The target is a toxin protein from the bacterium Slackia, and the sequence shown may be only one domain of it. The binder is a nanobody, a single antibody domain that usually grips its target through three loops, CDR1, CDR2 and CDR3. Every structure here, and every gain, loss or tie between designs, is a computed estimate and not a measurement. Residues are numbered sequentially along each chain as shown.

Target sequence: MAKHKDKGRFRLIRGEKIPNEYLEDSKIRFEYDPRKSNQDMEKHGIDFEEAQALWGDPRKLEMHSEYKGEYRFAVIGNLSDGLWVAIATYRGEIVRIISVRKAARKEVAFYDREIYRIGI

Starting nanobody sequence: QVQLQESGGGLVQAGGSLRLSCAASGSISRFNPMGWYRQAPGKQRELVAAINSYGITRYANSVKGRFTISRDNAANTVYLQMNSLKPEDTAVYYCNVFALGPDLDIDEYWGQGTQVTVSS

Computed backbone of the complex, before any changes:
């Protein structure tokens, strides 16, 4: 199984989730709690509709972990006003956005270092 | 939260080979960026090889063509195949990983290191 189609952000190839940059047509499906989206809009100046643009950043990075029995990941990438972090999980083939915030100073430093490693 | 264990170091004659292993456990996935660093006495720790969440690899110029980083995603293990070893490769070799920590911040985790000694 070398390729697949899906309705969302990722493709499954024998149990592996394929990173976002392989979903070139951007047919990623998102869900979220609207109240949390409004809270993050008031707190950080971005809601979860706008945050979906992070998945279109070709230089985004993903960090994964298990959290309370759920597979969670962070996407760190650029929007028009700087570097942002979205916390998400999967609900089947749907990406559920849990929270969004600006990257902390240590995360900016990590991102800059990691991009340099990848670029060379 | 994340534990890394390096192994495979030892004493080898110049021109020889070693294969280092780094097993990751804890809140980790097969998509986390991982790398190998080394530190010789009196010197700063330096990058040797890295593999990012997308499988793209990078090498220090001093090891290109001699060292190969690879990853066994099923075992959460990264390897460093070191061929054509030189006395200048003598160092403690450290594995690292970037992962989403319990506070949902992106953090860097390090192993304890494994000694590689190349005799002339």
């Amino acid at each position: 199984m070398a390729k697949h189609k899906d309705k969302g952000r990722f493709r499954l190839i024998r149990g592996e989730k394929i990173p976002n940059e392989y979903l070139e047509d951007s047919k990623i499906r998102f869900e979220y709690d609207p109240r949390k989206s409004n809270q993050d809009m008031e707190k950080h100046g971005i809601d979860f509709e706008e945050a979906q643009a992070l998945w279109g950043d070709p230089r985004k990075l993903e960090m994964h972990s298990e959290y309370k029995g759920e597979y969670r990941f962070a996407v760190i990438g650029n929007l028009s006003d700087g570097l942002w972090v979205a916390i998400a999980t999967y609900r089947g083939e749907i990406v559920r956005i849990i929270s969004v915030r600006k990257a902390a100073r240590k995360e900016v430093a990590f991102y800059d270092r990691e991009i340099y490693r990848i670029g060379i | 939260q994340v534990q890394l264990q390096e192994s495979g170091g030892g004493l080898v004659q110049a021109g020889g080979s070693l294969r280092l292993s780094c097993a990751a456990s804890g809140s980790i996935s097969r998509f986390n960026p991982m790398g190998w660093y080394r530190q010789a006495p009196g010197k700063q720790r330096e990058l040797v090889a890295a593999i990012n969440s997308y499988g793209i690899t990078r090498y220090a110029n001093s090891v290109k063509g001699r060292f190969t980083i690879s990853r066994d995603n099923a075992a959460n293990t990264v390897y460093l195949q070191m061929n054509s070893l030189k006395p200048e490769d003598t160092a403690v070799y450290y594995c690292n990983v970037f992962a989403l920590g319990p506070d949902l911040d992106i953090d860097e985790y390090w192993g304890q290191g494994t000694q590689v000694t190349v005799s002339s």

In the starting pose, all three loops of the nanobody met the target. In CDR1, F31 lay against target residues E16, K17 and H64, N32 hydrogen-bonded to the backbone of H64, and P33 touched M63. In CDR2, Y54 hydrogen-bonded to the backbone of K60, while N52 and R58 reached I118 and R117. CDR3 brought two kinds of chemistry. Its oily residues F98, L100, L104 and I106 covered a patch that included F73, A74, I76, I87 and F110, and its acids D105, D107 and E108 faced the target's basic R101, K106 and R113. This was the first working design.

## Mutant 1: F31Y with I106K

Two replacements were made together. F31, in CDR1, touched the target's E16, K17 and H64. I106, in CDR3, sat against M63, I76 and F110, and its backbone hydrogen-bonded to E107. The double mutant scored far below the working design, which stayed unchanged. The model could not place either new side chain reliably, so there were no new contacts to interpret. Lysine's charge would be expected to sit poorly among oily neighbors, but the pair was tested together and the loss cannot be assigned to one replacement.

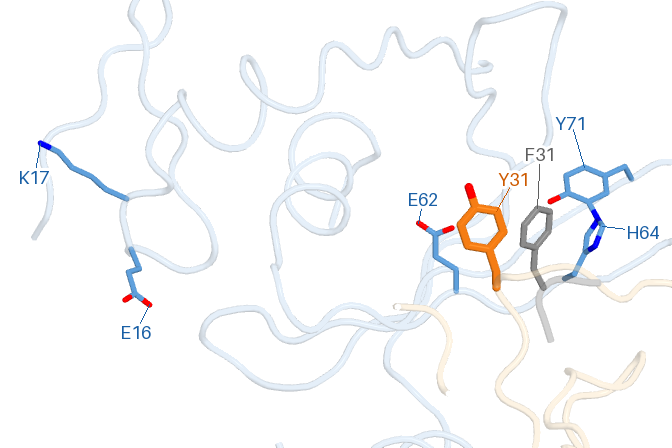
Close-up of F31Y, with the old side chain gray, the new one orange, and target residues E16, K17, E62, H64 and Y71 blue. These views use one predicted model apiece and draw its polar contacts as dashes; the discussion ignores those that don't recur across predictions.

## Mutant 2: F31W

This mutant changed only F31, again starting from its contacts with E16, K17 and H64. It scored level with the working design, so the replacement was not carried forward. W31 kept H64 but no longer held E16 or K17. Elsewhere, R58 lost its hydrogen bond to the backbone of R117, and D105 no longer lay against K106. One large aromatic side chain had replaced another, which may be why the prediction hardly moved.

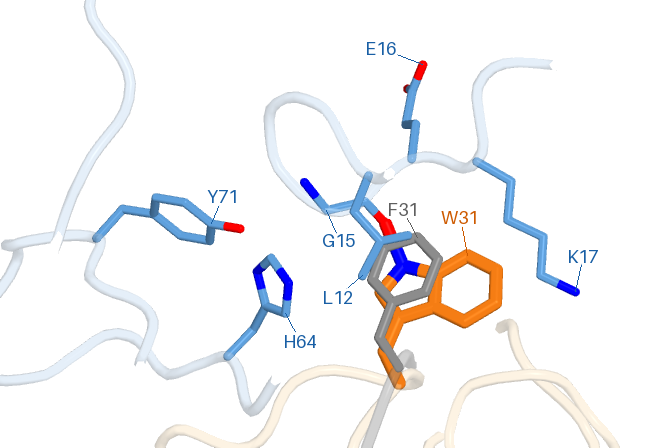
Close-up of F31W with target residues L12, G15, E16, K17, H64 and Y71.

## Mutant 3: M34S with G101T

M34, in CDR1, met the target through its backbone, which hydrogen-bonded to R117. G101, in CDR3, had no lasting contact. With both replaced, the mutant scored above the working design and took its place, so S34 and T101 were carried forward. Neither new residue held a steady contact of its own. I106 gained V85, while D105 lost its contact and salt bridge with K106. These changes do not explain the gain, and the two replacements cannot be ranked against each other.

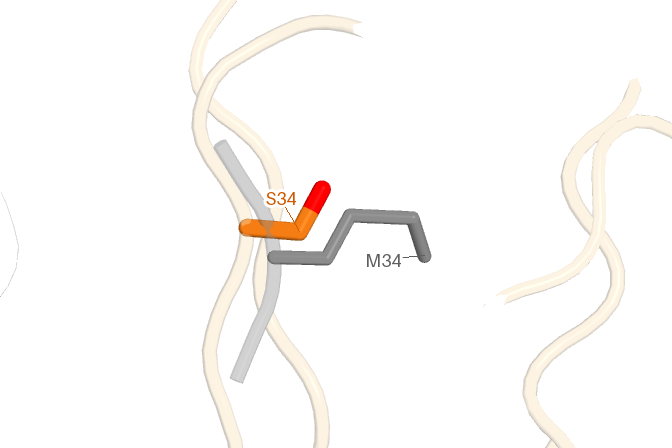
Close-up of M34S, with no target residue near enough to be drawn.

## Mutant 4: N52M with N96V

N52, in CDR2, lay against I118, and N96, in CDR3, made only slight contact with R113. Replacing both polar residues with oily ones was computed to be unfavorable, and the working design was kept. The whole pose shifted. M52 made only passing contact with L61 and E114, and V96 had no steady partner. L47 gained I118, but S27 lost E66. The oily side chains may have suited these places less well than asparagine, though the test does not show which replacement mattered.

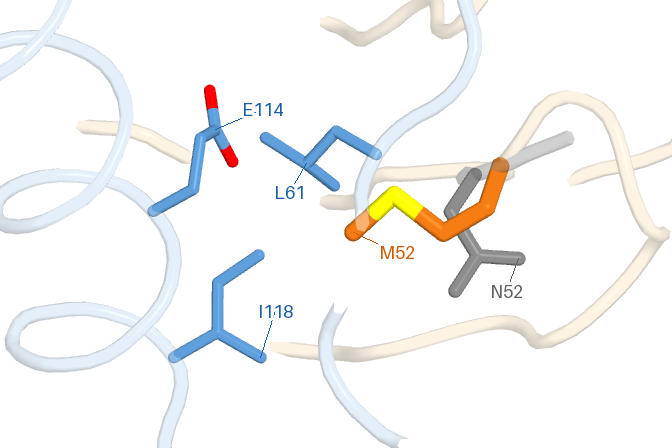
Close-up of N52M with target residues L61, E114 and I118.

## Mutant 5: I106N

I106 was now changed alone. In the working design it nestled among M63, A74, I76, V85 and E107, with its backbone hydrogen-bonded to E107. The mutant scored far below the working design and was dropped. No trustworthy placement emerged for N106. The likely reason is polarity: asparagine is a poor substitute for an oily side chain in a largely oily pocket.

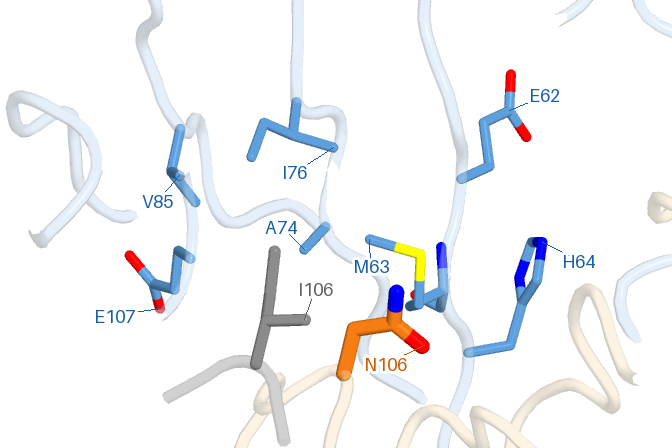
Close-up of I106N, laid onto the earlier design's pose, with target residues E62, M63, H64, A74, I76, V85 and E107.

## Mutant 6: S27R with D107N

S27, near the start of CDR1, touched S65 and E66. D107, in CDR3, formed a salt bridge with K106. The double mutant was computed to be unfavorable, and neither replacement was kept. R27 made only fleeting contact with S65, while N107 still hydrogen-bonded to K106. N32 lost M63, and I106 lost V85. Neutral asparagine cannot form a salt bridge, which may have contributed, but the effect of S27R was not separated from it.

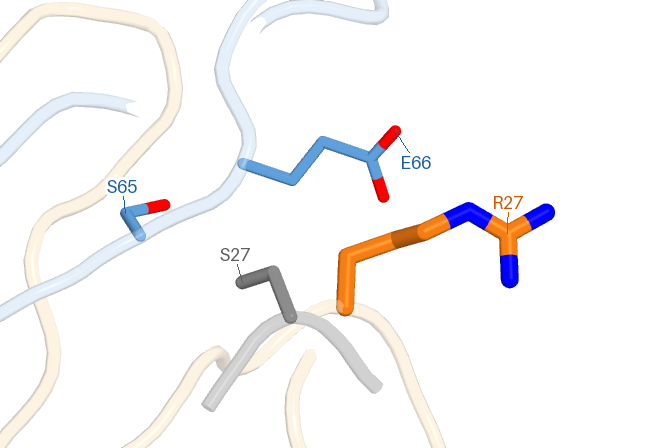
Close-up of S27R with target residues S65 and E66.

## Mutant 7: D107L

Here D107 was replaced alone, putting its salt bridge with K106 at stake. The mutant scored far below the working design, which remained in place. The model gave no dependable position for L107. Leucine has no charge to pair with the lysine, and that loss is the simplest inference.

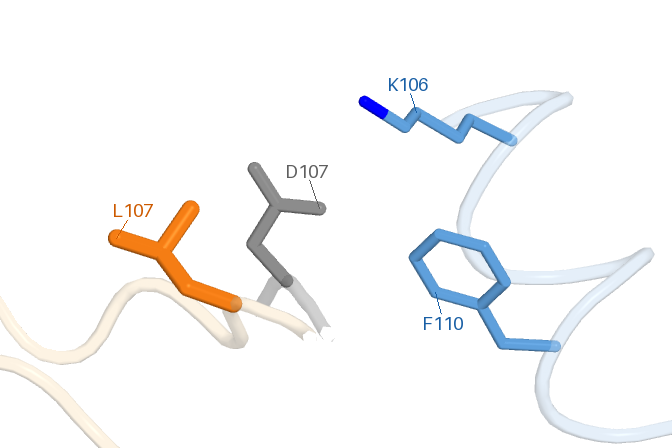
Close-up of D107L, laid onto the earlier design's pose, with target residues K106 and F110.

## Mutant 8: R58N

R58, in CDR2, had reached R117 in the starting pose but had no steady contact in the working design. Its replacement was computed to be favorable, and N58 was carried forward. The new side chain hydrogen-bonded to the backbone of R117 and lay against I118. P33 gained E114, and N96 gained a hydrogen bond to R117. In exchange, S27 lost E66, and I106 lost A74 and V85. Removing a positive charge from the neighborhood of the target's own arginine may have helped.

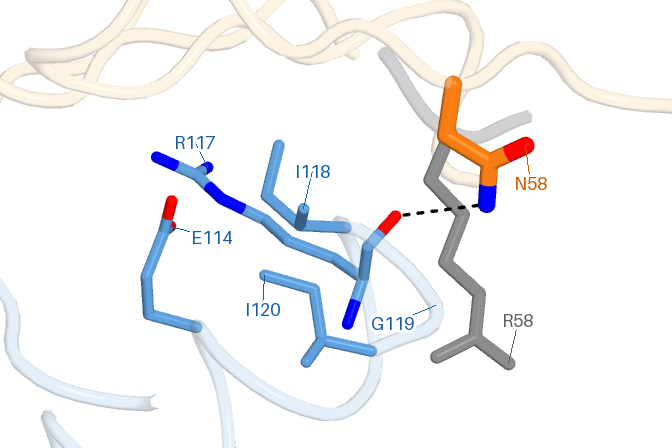
Close-up of R58N with target residues E114, R117, I118, G119 and I120.

## Mutant 9: Y54D

Y54, in CDR2, lay against K60 and E62 and hydrogen-bonded to E62. The mutant scored about the same as the working design, so Y54 stayed. D54 had no steady contact, as might be expected of an acid near the acidic E62. S53 also lost E62, while I106 regained A74 and V85. Losing the tyrosine's contacts carried little predicted cost.

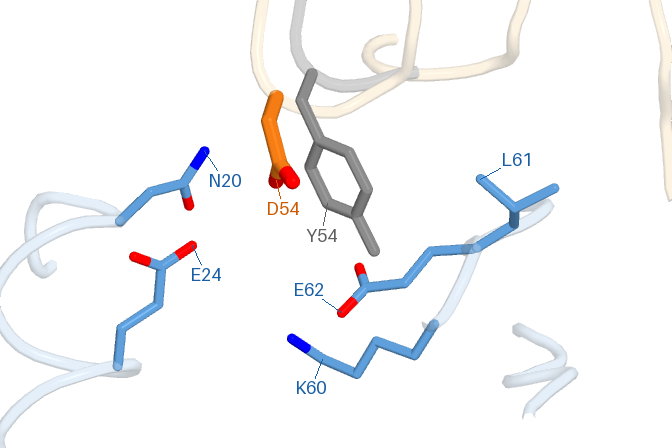
Close-up of Y54D with target residues N20, E24, K60, L61 and E62.

## Mutant 10: Y54H with E108W

This mutant replaced Y54, with its contacts to K60 and E62, along with E108, in CDR3, which touched F110 and formed a salt bridge with R113. It scored far below the working design, and both replacements were discarded. H54 made slight contact with K60, and W108 with K106. Contacts from S34 and A50 to R117, and from S53 to E62, also disappeared. Tryptophan cannot replace glutamate's charge opposite R113, a plausible source of loss, but the paired test leaves the shares unresolved.

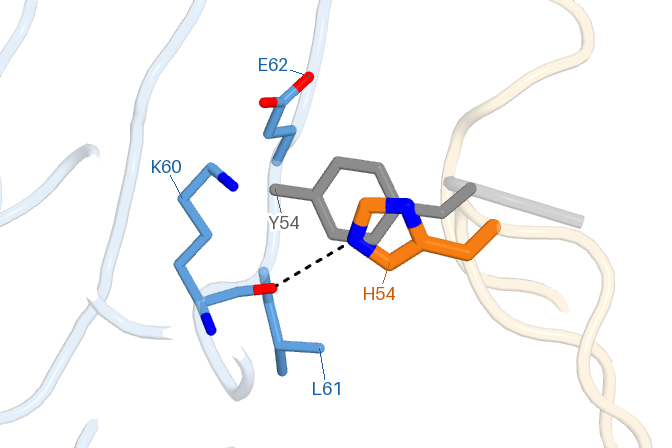
Close-up of Y54H with target residues K60, L61 and E62.

## Mutant 11: Y54F

Phenylalanine keeps tyrosine's ring but lacks its hydroxyl, so this replacement tested the hydrogen bond from Y54 to E62. The mutant came out even with the working design, which was retained. F54 still lay against K60 and E62, without the hydrogen bond. S34 lost its backbone hydrogen bond to R117, and L100 lost S65. The hydroxyl's bond therefore seemed to add little to the predicted result.

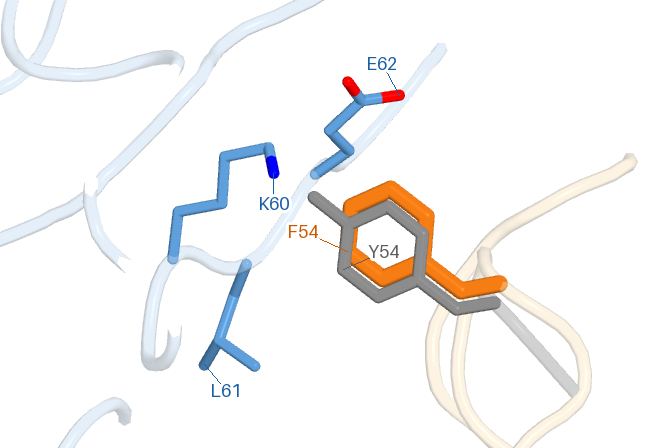
Close-up of Y54F with target residues K60, L61 and E62.

## Mutant 12: E108Q

E108 was next replaced alone, with its contact to F110 and salt bridge to R113 in place beforehand. The mutant scored below the working design and was not adopted. Q108 held no steady contact. S53 lost E62, N58 lost I118, and N96 lost its hydrogen bond to R117. Glutamine is close to glutamate in size but neutral, so the missing charge is the likely reason.

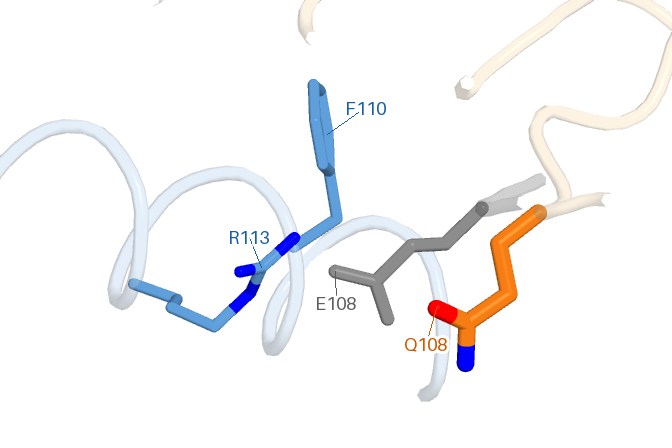
Close-up of E108Q with target residues F110 and R113.

## Mutant 13: F98L

F98, in CDR3, touched M63, F110 and E114. Its replacement scored above the working design, and L98 was carried forward. The leucine kept F110 and E114 but gave up M63. I106 regained V85, while P33 lost E114 and S34 lost its backbone hydrogen bond to R117. A smaller side chain that is still oily may have fitted better here, although the contact changes alone do not prove it.

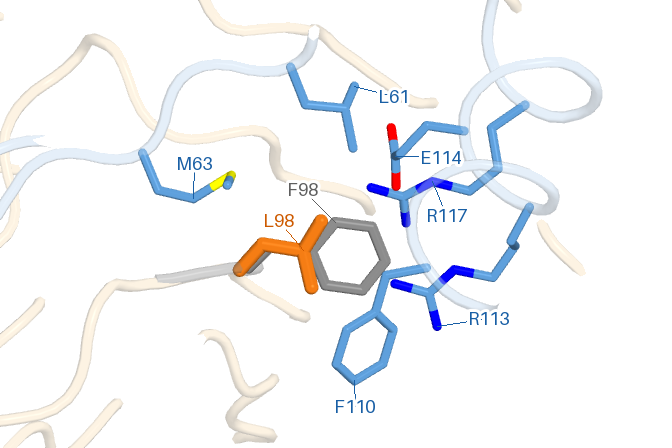
Close-up of F98L with target residues L61, M63, F110, R113, E114 and R117.

## Mutant 14: S34Q

S34 made only slight contact with R117. The longer, still polar glutamine left the score essentially unchanged, and S34 was kept. Q34 touched R117 just as lightly, though S29 gained S65. The extra length brought no firm new partner.

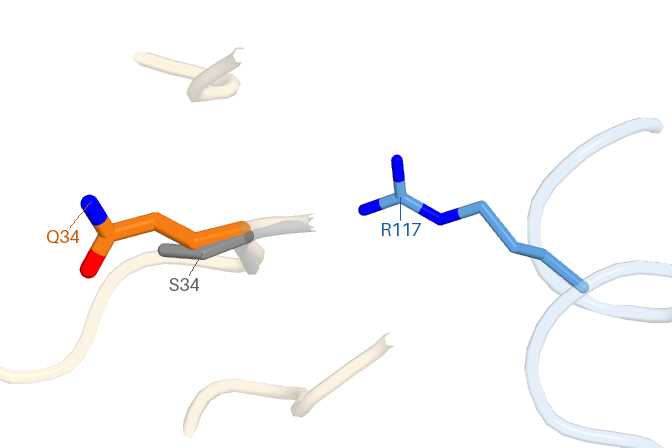
Close-up of S34Q, with the old binder laid onto the new pose, and target residue R117.

## Mutant 15: I51L

I51, in CDR2, made light contact with I118. The mutant tied with the working design, which did not change. L51 met I118 just as lightly, as expected when one oily side chain replaces another of the same size.

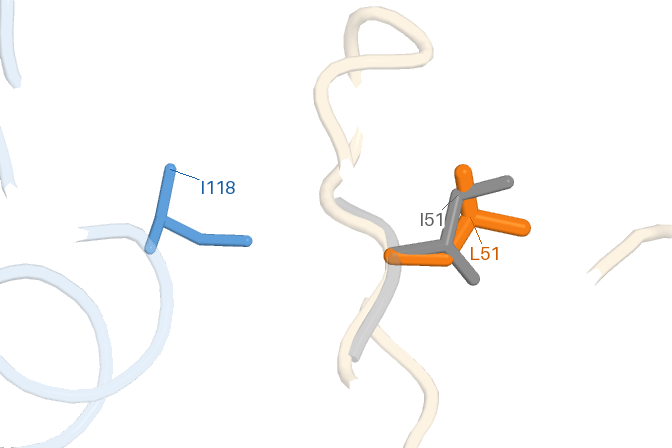
Close-up of I51L, with the old binder laid onto the new pose, and target residue I118.

## Mutant 16: G35Y

G35, at the end of CDR1, had only slight contact with R117. Adding a large aromatic side chain was computed to be neutral, and G35 stayed. Y35 lay against R113, and N58 gained I115. However, Y37 lost its hydrogen bond to R117, L47 its contact with R117, and N52 its contact with I118. The gains and losses may have roughly offset each other.

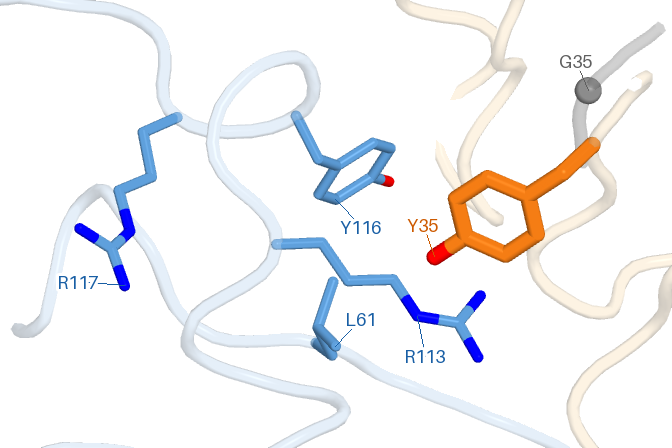
Close-up of G35Y with target residues L61, R113, Y116 and R117.

## The final design

The best design overall was the one reached with F98L. It carried M34S, G101T, R58N and F98L, and was predicted to be far better than the starting design.

Final nanobody sequence: QVQLQESGGGLVQAGGSLRLSCAASGSISRFNPSGWYRQAPGKQRELVAAINSYGITNYANSVKGRFTISRDNAANTVYLQMNSLKPEDTAVYYCNVLALTPDLDIDEYWGQGTQVTVSS

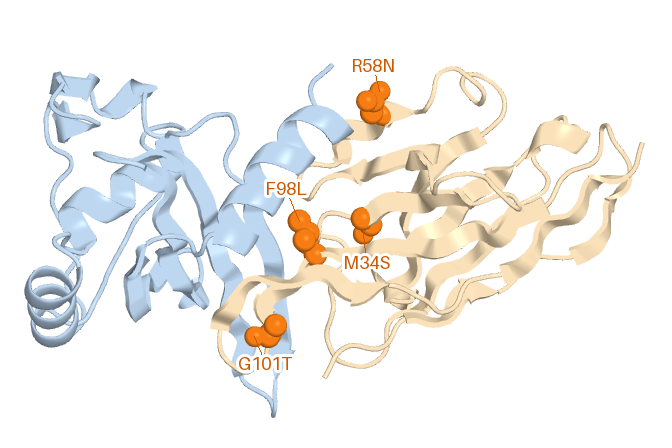
The whole final complex, with the target pale blue, the binder pale orange, and the side chains that differ from the start shown as orange spheres.

## What this target wants from a binder

The predictions favored a CDR3 that combined an oily center with acids around it. Position 106 needed an oily side chain: isoleucine sat among M63, I76, V85 and F110, and asparagine alone was heavily penalized. Lysine also failed there, though only alongside F31Y. Position 98 favored leucine over the bulkier phenylalanine.

Acids were favored opposite the target's basic residues. D107 paired with K106, and leucine there cost a great deal; asparagine also fared worse, but alongside S27R. E108 paired with R113, and even the similarly sized glutamine lowered the score. D105 paired with R101 but was never varied, so its importance rests on contacts alone.

In CDR2, position 58 favored a small polar asparagine over arginine near R117. N52 and N96 are best left alone, since replacing both with oily residues was unfavorable, though which one mattered is unknown. Serine at 34 and threonine at 101 helped as a pair, and glutamine at 34 did equally well.

Other positions were forgiving. Tryptophan at 31, aspartate or phenylalanine at 54, leucine at 51 and tyrosine at 35 all left the prediction about level. The main things to avoid, then, are polar or charged side chains at 106 and the loss of the acids at 107 and 108.